# Fitting a minibinder to an HPr surface

The surface covered by the binder combined a helix rich in leucine and methionine with neighbouring loops that offered exposed backbone for hydrogen bonding. It belonged to an HPr family phosphocarrier protein from the Bacteroidota/Chlorobiota group.

Target sequence: MITKKVTVRMKAGLHARPSSMLVKTASGFVSDFMIELQGYRINGKSILGIMMLAAECGTELQLMMDGPDEHEAMDAVVRLFAANFSEEGEAQERGEERGDEKGDDHGDEKGDDHG

Starting minibinder, 65 residues: SLKEEFYDRLHYRFKKLKKKDPKKYEEMRKKVEKFDEEHGDDFDDEEIRKFMKEMEEEYKKEMSQ

In silico complex, binder last:
């Protein structure tokens, strides 16, 4: 088992798009992947678990990989955080304006197809 | 996509719940963990919608206090 700390740098936090990228990447490896935040430990291969984590911008997470390919899995995930999930473009925040504010308007009217 | 919008709504709601009622957040986190263990990746959209509807109802009840 190996561990490493990373920081969430997306303005909207670890929301659906970056979390989906993380799960897809980690699921390509055999190793168990867990994420820990302030005593909460979740399965990093579970989109629901990551959504429950509700990690905001600036949050430091501890990543844990345990398995035969743990070093490769860790490298792949750390690179996602280091690139700030830039394949989708942190600079492209069109999908969700104020990050933590959907307007409480039943969450409708949100540029779909942006995924 | 509709699923991404659904997950983004969950992220936002959980963020607020964690601040307002950490005990309720912990209860819901455990329910998600158990649901995930029982289903793994073998759940359909109806199961997740039902589960999330229950969680949203609890969220609204808690926030209306």
């Amino acid at each position: 088992m190996i561990t490493k700390k990373v920081t969430v740098r997306m303005k909207a936090g670890l929301h659906a798009r970056p979390s989906s990228m993380l799960v897809k990447t980690a699921s390509g490896f055999v190793s168990d992947f867990m994420i820990e935040l302030q005593g909460y430990r979740i399965n990093g291969k579970s989109i629901l678990g990551i959504m429950m984590l509700a990690a905001e911008c600036g949050t430091e997470l501890q990543l844990m990989m345990d398995g035969p390919d743990e070093h490769e899995a860790m490298d792949a995930v750390v690179r996602l955080f280091a690139a700030n999930f830039s394949e989708e473009g942190e600079a492209q925040e069109r999908g969700e304006e104020r990050g933590d504010e959907k307007g409480d308007d039943h969450g409708d009217e949100k540029g779909d197809d942006h995924g | 996509s509709l699923k991404e919008e659904f997950y983004d709504r969950l992220h936002y709601r959980f963020k607020k719940l964690k601040k307002k009622d950490p005990k309720k957040y912990e209860e819901m986190r455990k329910k998600v963990e158990k649901f995930d263990e029982e289903h793994g990746d073998d759940f359909d959209d109806e199961e997740i919608r039902k589960f999330m509807k229950e969680m949203e109802e609890e969220y609204k009840k808690e926030m209306s206090q």

All structures and outcomes here came from computation, and none was measured in an experiment.

Initially, binder helix 1 lay across target Ala16, Met51 and the loop from Ala12 to His15, while helix 2 covered target Tyr40, Leu48 and Met52. Each variant was built from, and compared with, the best design so far, called the incumbent.

## The target loops and the Leu48 edge

The replacement H11Y was predicted to stabilize the complex. Binder Tyr11 kept histidine's hydrogen bond to the backbone of target Ala12, added another to that of Ala55, and gained packing against Gly13 and Met51. Its longer, hydroxyl-tipped side chain seemed suited to bridging the loops. This variant became the incumbent.

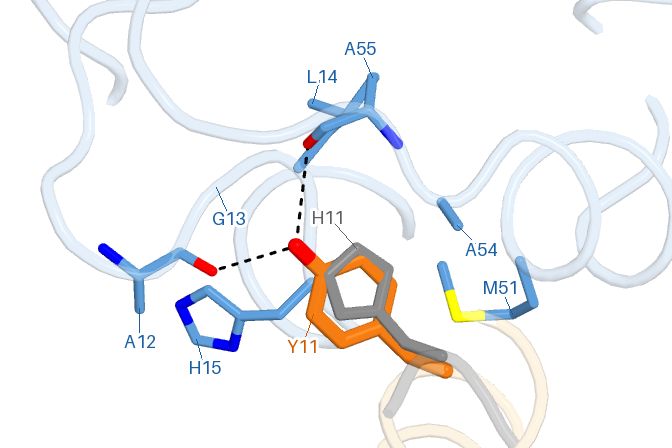
H11Y among target Ala12, His15, Met51 and Ala55, with the old side chain gray, the new one orange and target residues blue. Dashes in these pictures mark polar contacts in a single prediction; the discussion ignores those that don't recur across predictions.

K15R left predicted binding essentially unchanged. Lysine had rested against target Glu56; arginine formed a salt bridge with it, touched Ala54 and hydrogen-bonded to the Ala12 backbone. The extra contacts brought no clear benefit, and the incumbent stayed.

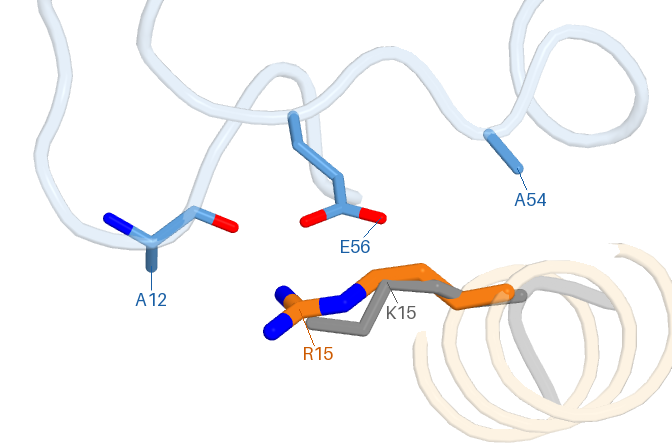
K15R beside target Ala12, Ala54 and Glu56.

With D36K/E62L, computed binding went up. Binder Asp36 had by now only grazed target Ser46, whereas Lys36 lay against Leu48, plausibly using its long hydrocarbon stem. Binder Asp41 and Phe43 gained packing against target Ser46 and Leu48 respectively, although binder Tyr25 lost its packing against Met52. Position 62, in helix 3, made no lasting contact. Both replacements were carried forward, their contributions unseparated.

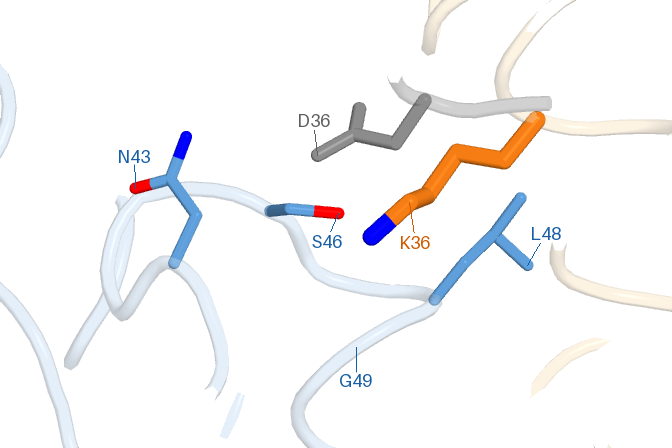
D36K near target Ser46, Leu48 and Gly49.

K15R/P22I/F43A was predicted to bind far better. Binder Arg15 stayed against target Glu56, Ile22 brushed Tyr40, and the loop residue Ala43 gave up phenylalanine's contact with Leu48. Binder Lys18 and Asp41 gained hydrogen bonds to the target backbone at Ala54 and Ile47 respectively, suggesting a subtly different seating. K15R alone had been neutral in an earlier background, but no single replacement could be credited here. All three entered the incumbent.

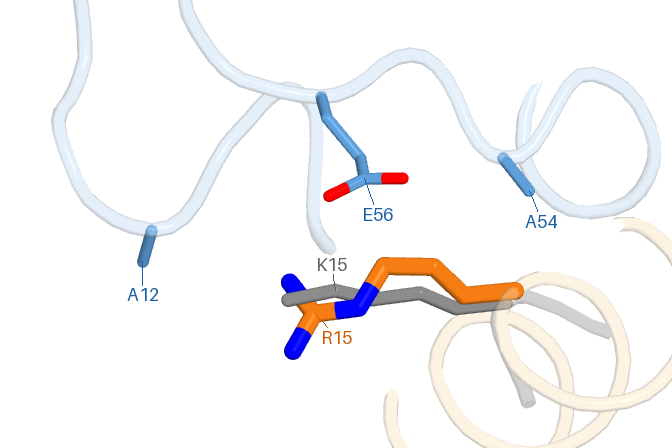
K15R with target Ala12, Ala54 and Glu56.

## The central helical face and its surroundings

K3R/R13Q was predicted to be harmless. Neither helix 1 position engaged the target steadily, before or after, and losing the bond from binder Asp41 to the target Ile47 backbone had no evident cost. The pair was not kept.

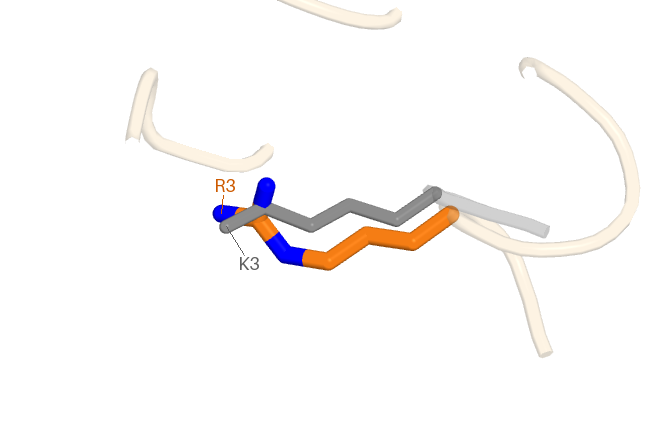
K3R, with no target residue close enough to draw.

Y11M/K19R/E33W was predicted to destabilize the complex greatly. In the incumbent, binder Tyr11 bridged the target loops, Lys19 formed a salt bridge with target Glu56, and Glu33 leaned on target Met52. The variant could not be placed reliably, so its contacts were unknown. Losing tyrosine's ring and hydroxyl was one plausible cause.

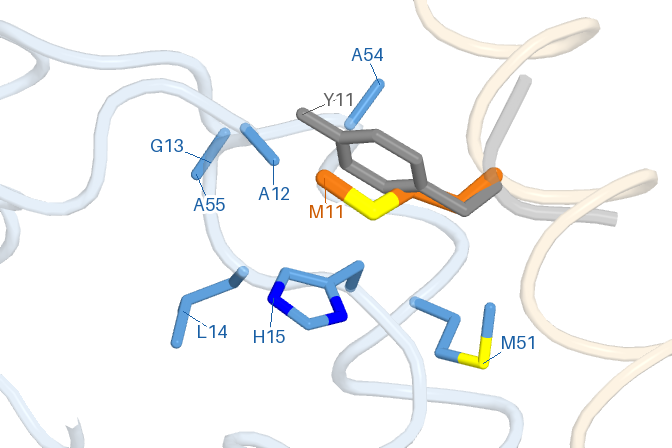
Y11M among target Ala12, Leu14, His15 and Ala55.

Computed binding also fell sharply with K24L/E58L. These positions, in binder helices 2 and 3, had no persistent target contact in either form, so the contacts did not explain the loss.

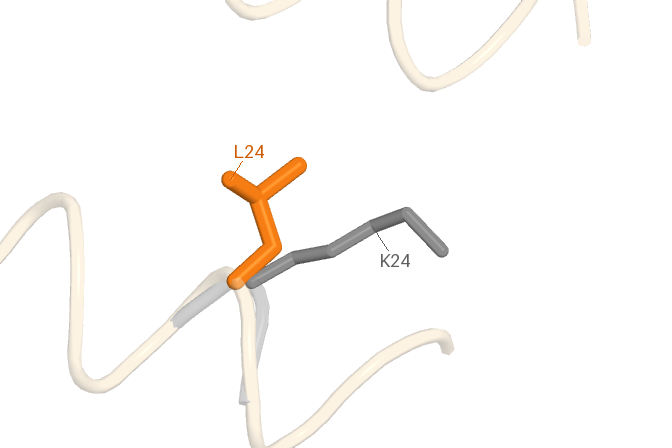
K24L, with no target residue within drawing range.

Y7I/K18W/E33I was predicted to bind far worse. Binder Tyr7 had spanned target Ala16, Ile47, Leu48 and Met51, and the shorter isoleucine missed Leu48. Binder Trp18 reached target Gln38 and Tyr40 but lost lysine's bond to the Ala54 backbone, while binder Ile33 still met Met52. Poorer coverage and altered hydrogen bonding might both have contributed.

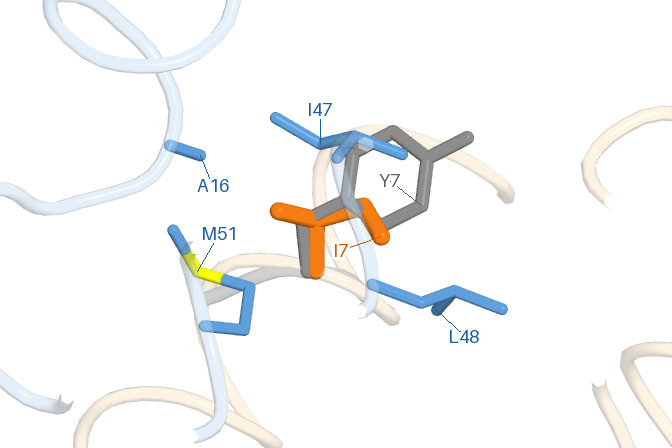
Y7I against target Ala16, Ile47, Leu48 and Met51.

F6R reduced predicted binding. Binder Phe6 had covered target Leu48, whereas arginine found no stable partner. Binder Tyr7 also lost touch with target Ala16, and binder Asp41 lost its Ser46 packing and Ile47 backbone bond. A charged group was probably a poor substitute for a ring beside this leucine.

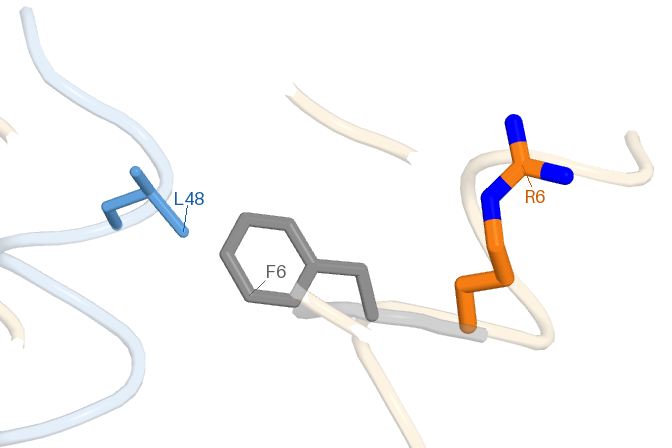
F6R beside target Leu48.

E38K/H39Y made no appreciable difference to computed binding. Both helix 2 positions remained out of regular contact with the target, and the incumbent was retained.

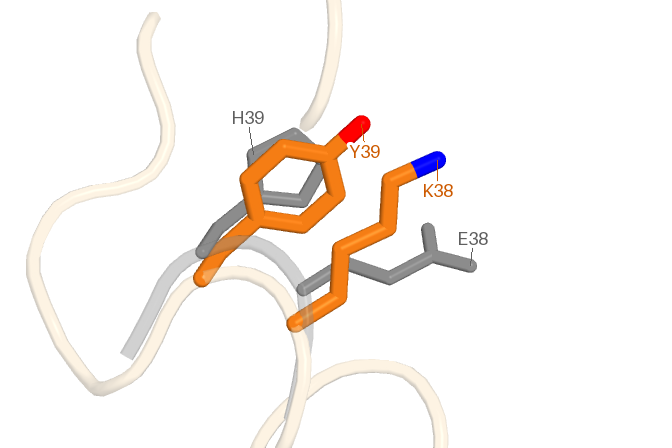
E38K/H39Y, with no target residue near enough to show.

For Y7F/Y11A/F14L, predicted binding was greatly reduced. Binder Phe7 kept tyrosine's packing partners and Leu14 still met target Met52, but Ala11 merely skimmed target Met51 and Ala54, without bonding to the loops. Hydrogen bonds from binder Asp8 to target His15 and from binder Lys18 to the Ala54 backbone also vanished. The contacts pointed toward position 11, although this variant did not isolate it.

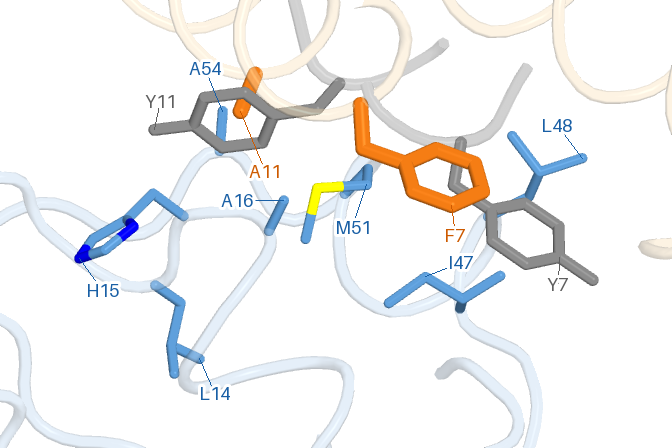
Y7F/Y11A with target His15, Ala16, Leu48, Met51 and Ala54.

E4D/E33D was predicted to be harmful. Each replacement preserved the charge but removed a methylene group. Binder position 4 lost a faint contact with target Arg17, and position 33 went from packing against target Met52 to scarcely reaching it. Side-chain length apparently mattered at one or both sites.

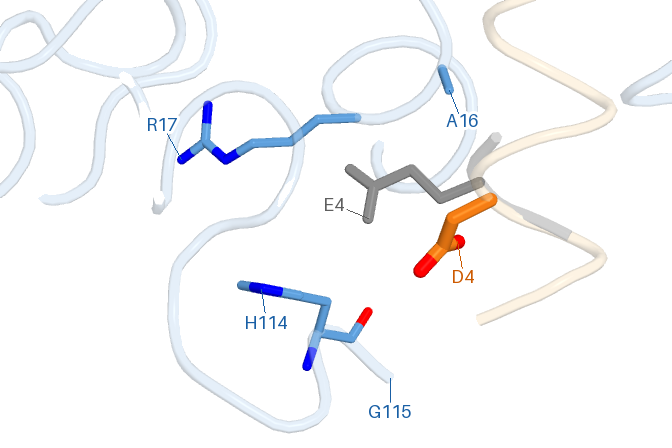
E4D near target Ala16, Arg17, His114 and Gly115.

M28F/K60D was predicted to be neutral. Neither position held a target contact before or after. Binder Phe14 gained packing against target Met51 without evident benefit, and the variant was set aside.

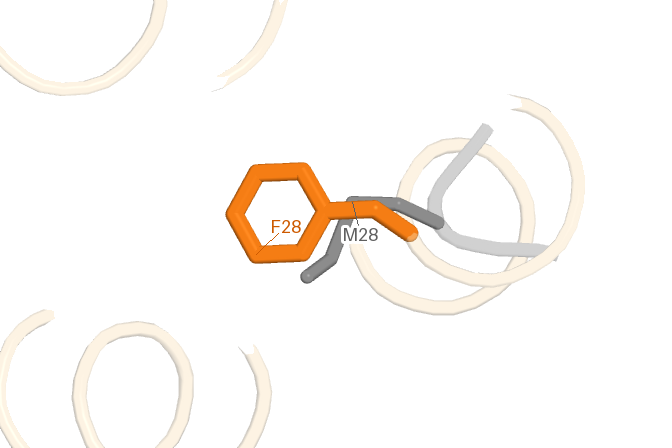
M28F, with no target residue in drawing range.

## Contacts around His15, Tyr40 and Ile47

Y7E/R29L sent computed binding steeply down. Of tyrosine's partners, binder Glu7 retained only target Ile47, while binder Leu29 preserved arginine's contacts with Tyr40 and Met52. Binder Asp41 also lost its bonds to target Ser46 and Ile47. A carboxylate facing a nonpolar patch was the likelier problem, though the replacements were not tested separately.

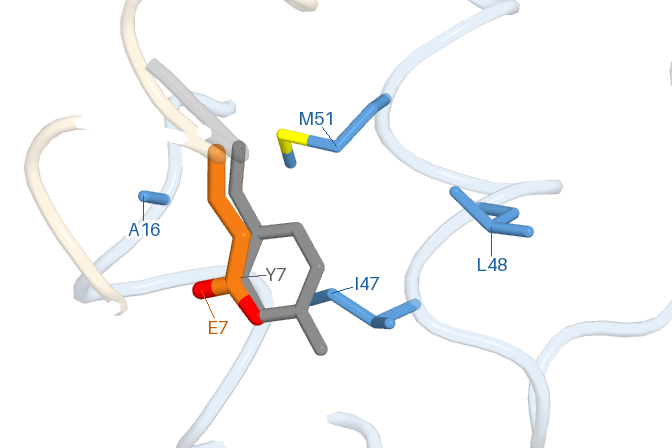
Y7E facing target Ala16, Ile47, Leu48 and Met51.

Y11L alone was predicted to be very harmful. Leucine still touched target His15 and Ala54, but lost Gly13, Leu14 and the bonds to the Ala12 and Ala55 backbone. Binder Asp8 and Lys18 again lost their bonds to target His15 and Ala54. Hydrophobic bulk alone seemed insufficient here.

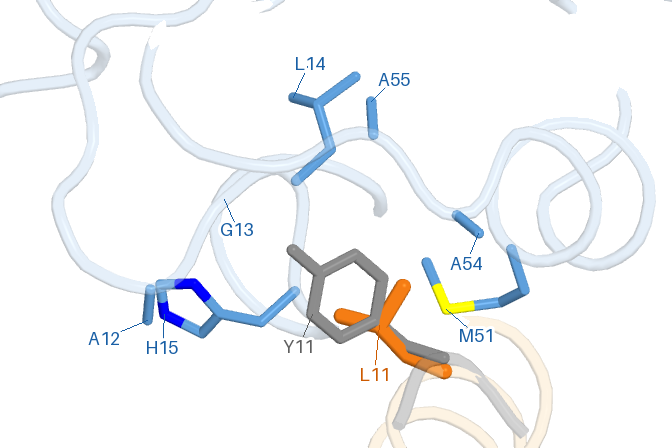
Y11L among target Ala12, His15, Ala54 and Ala55.

D8L/R15H/R29W was predicted to bind much worse. Binder Asp8 had hydrogen-bonded to target His15 and the Ala16 backbone, which leucine's side chain could not do. The binder's new His15 hardly reached target Ala54 and Glu56. Binder Trp29 added target Ile42 to its packing partners, but any benefit was apparently outweighed.

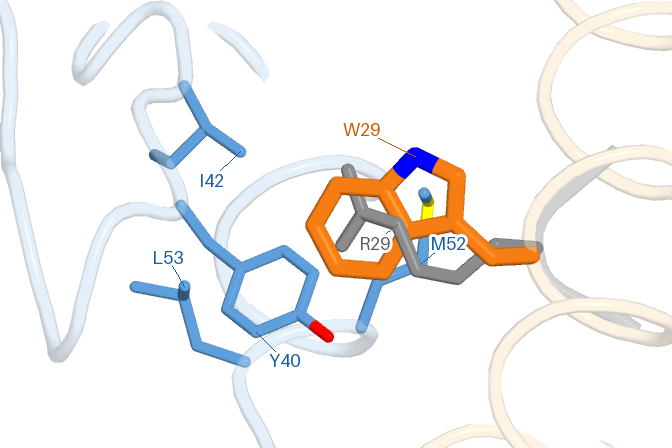
R29W with target Tyr40, Ile42, Met52 and Leu53.

A large drop in computed binding also followed D8L/R29M/D41N. Binder Met29 kept target Tyr40 and Met52 as partners, but Leu8 again disengaged, and Asn41 lost aspartate's hold on target Ser46 and Ile47. Carboxylates suit the exposed backbone amides at the start of a helix, where target Ala16 and Ile47 both sat, so removing either aspartate could have been costly.

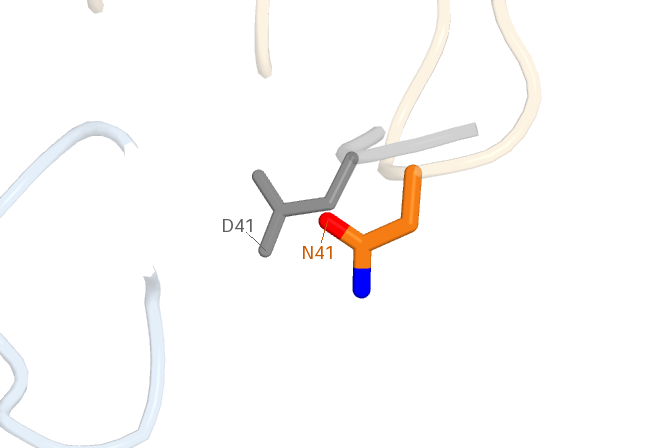
D41N, with the old binder laid onto the new pose and no target residue close enough to draw.

Y11Q was predicted to destabilize the complex severely. Glutamine bonded to the backbone of target Leu14 and touched Met51 and Ala54, but did not link Ala12 to Ala55. Binder Asp8, Lys18 and Asp41 also lost hydrogen bonds. A flexible polar group, like leucine before it, seemed unable to reproduce tyrosine's combined packing and reach.

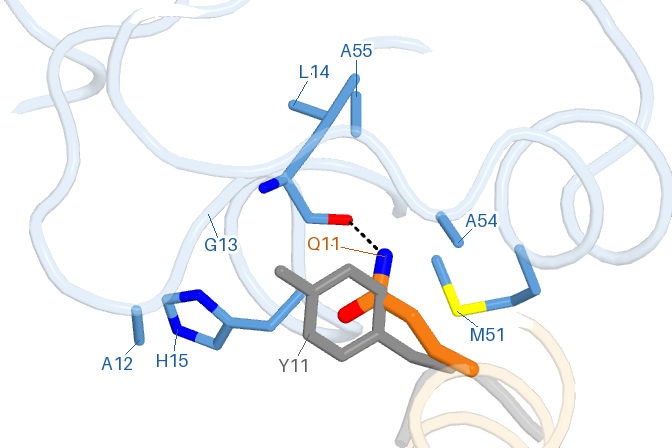
Y11Q among target Ala12, Leu14, Met51 and Ala55.

With K3R/H39Y, predicted binding was about the same. Neither the old nor the new side chains had lasting target contacts, consistent with the earlier neutral variants containing these replacements. The incumbent stood.

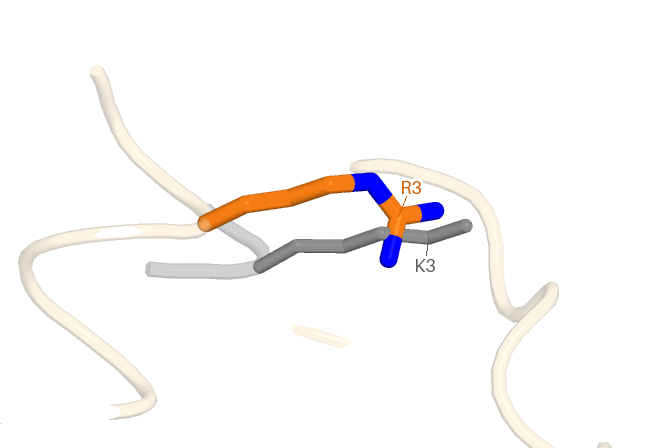
K3R, with no target residue near enough to appear.

## The whole interface

The best design carried H11Y/K15R/P22I/D36K/F43A/E62L. It was predicted to bind far better than the start, with a confidently modelled interface.

Final sequence: SLKEEFYDRLYYRFRKLKKKDIKKYEEMRKKVEKFKEEHGDDADDEEIRKFMKEMEEEYKKLMSQ

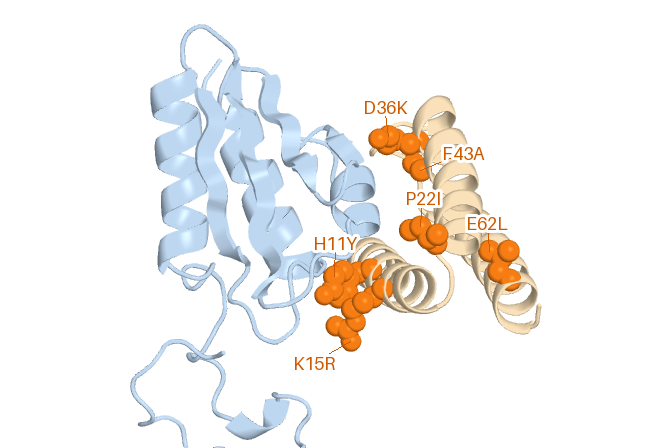
The final complex, with the target pale blue, the binder pale orange and side chains that differ from the start as orange spheres.

The predictions favored tyrosine at binder position 11, where it could pack between the target loops and hydrogen-bond to both. They favored aromatic residues at binder positions 6 and 7 over the nonpolar patch around target Leu48. On evidence from combined replacements, they also favored aspartates at binder positions 8 and 41 facing the starts of target helices, Lys18 reaching the target backbone, and side chains at 33 and 36 long enough to meet target Met52 and Leu48. Binder Phe14, Tyr25 and Arg29 covered the region of target Tyr40 and Met52, while binder Arg15 and Lys19 faced Glu56, though none was shown to be essential.

The predictions argued against smaller side chains at binder position 11, charges in place of the rings at 6 and 7, and removal of the bonding aspartates. Positions away from the target often tolerated change, but the paired leucines at 24 and 58 showed that even these could lower computed binding greatly.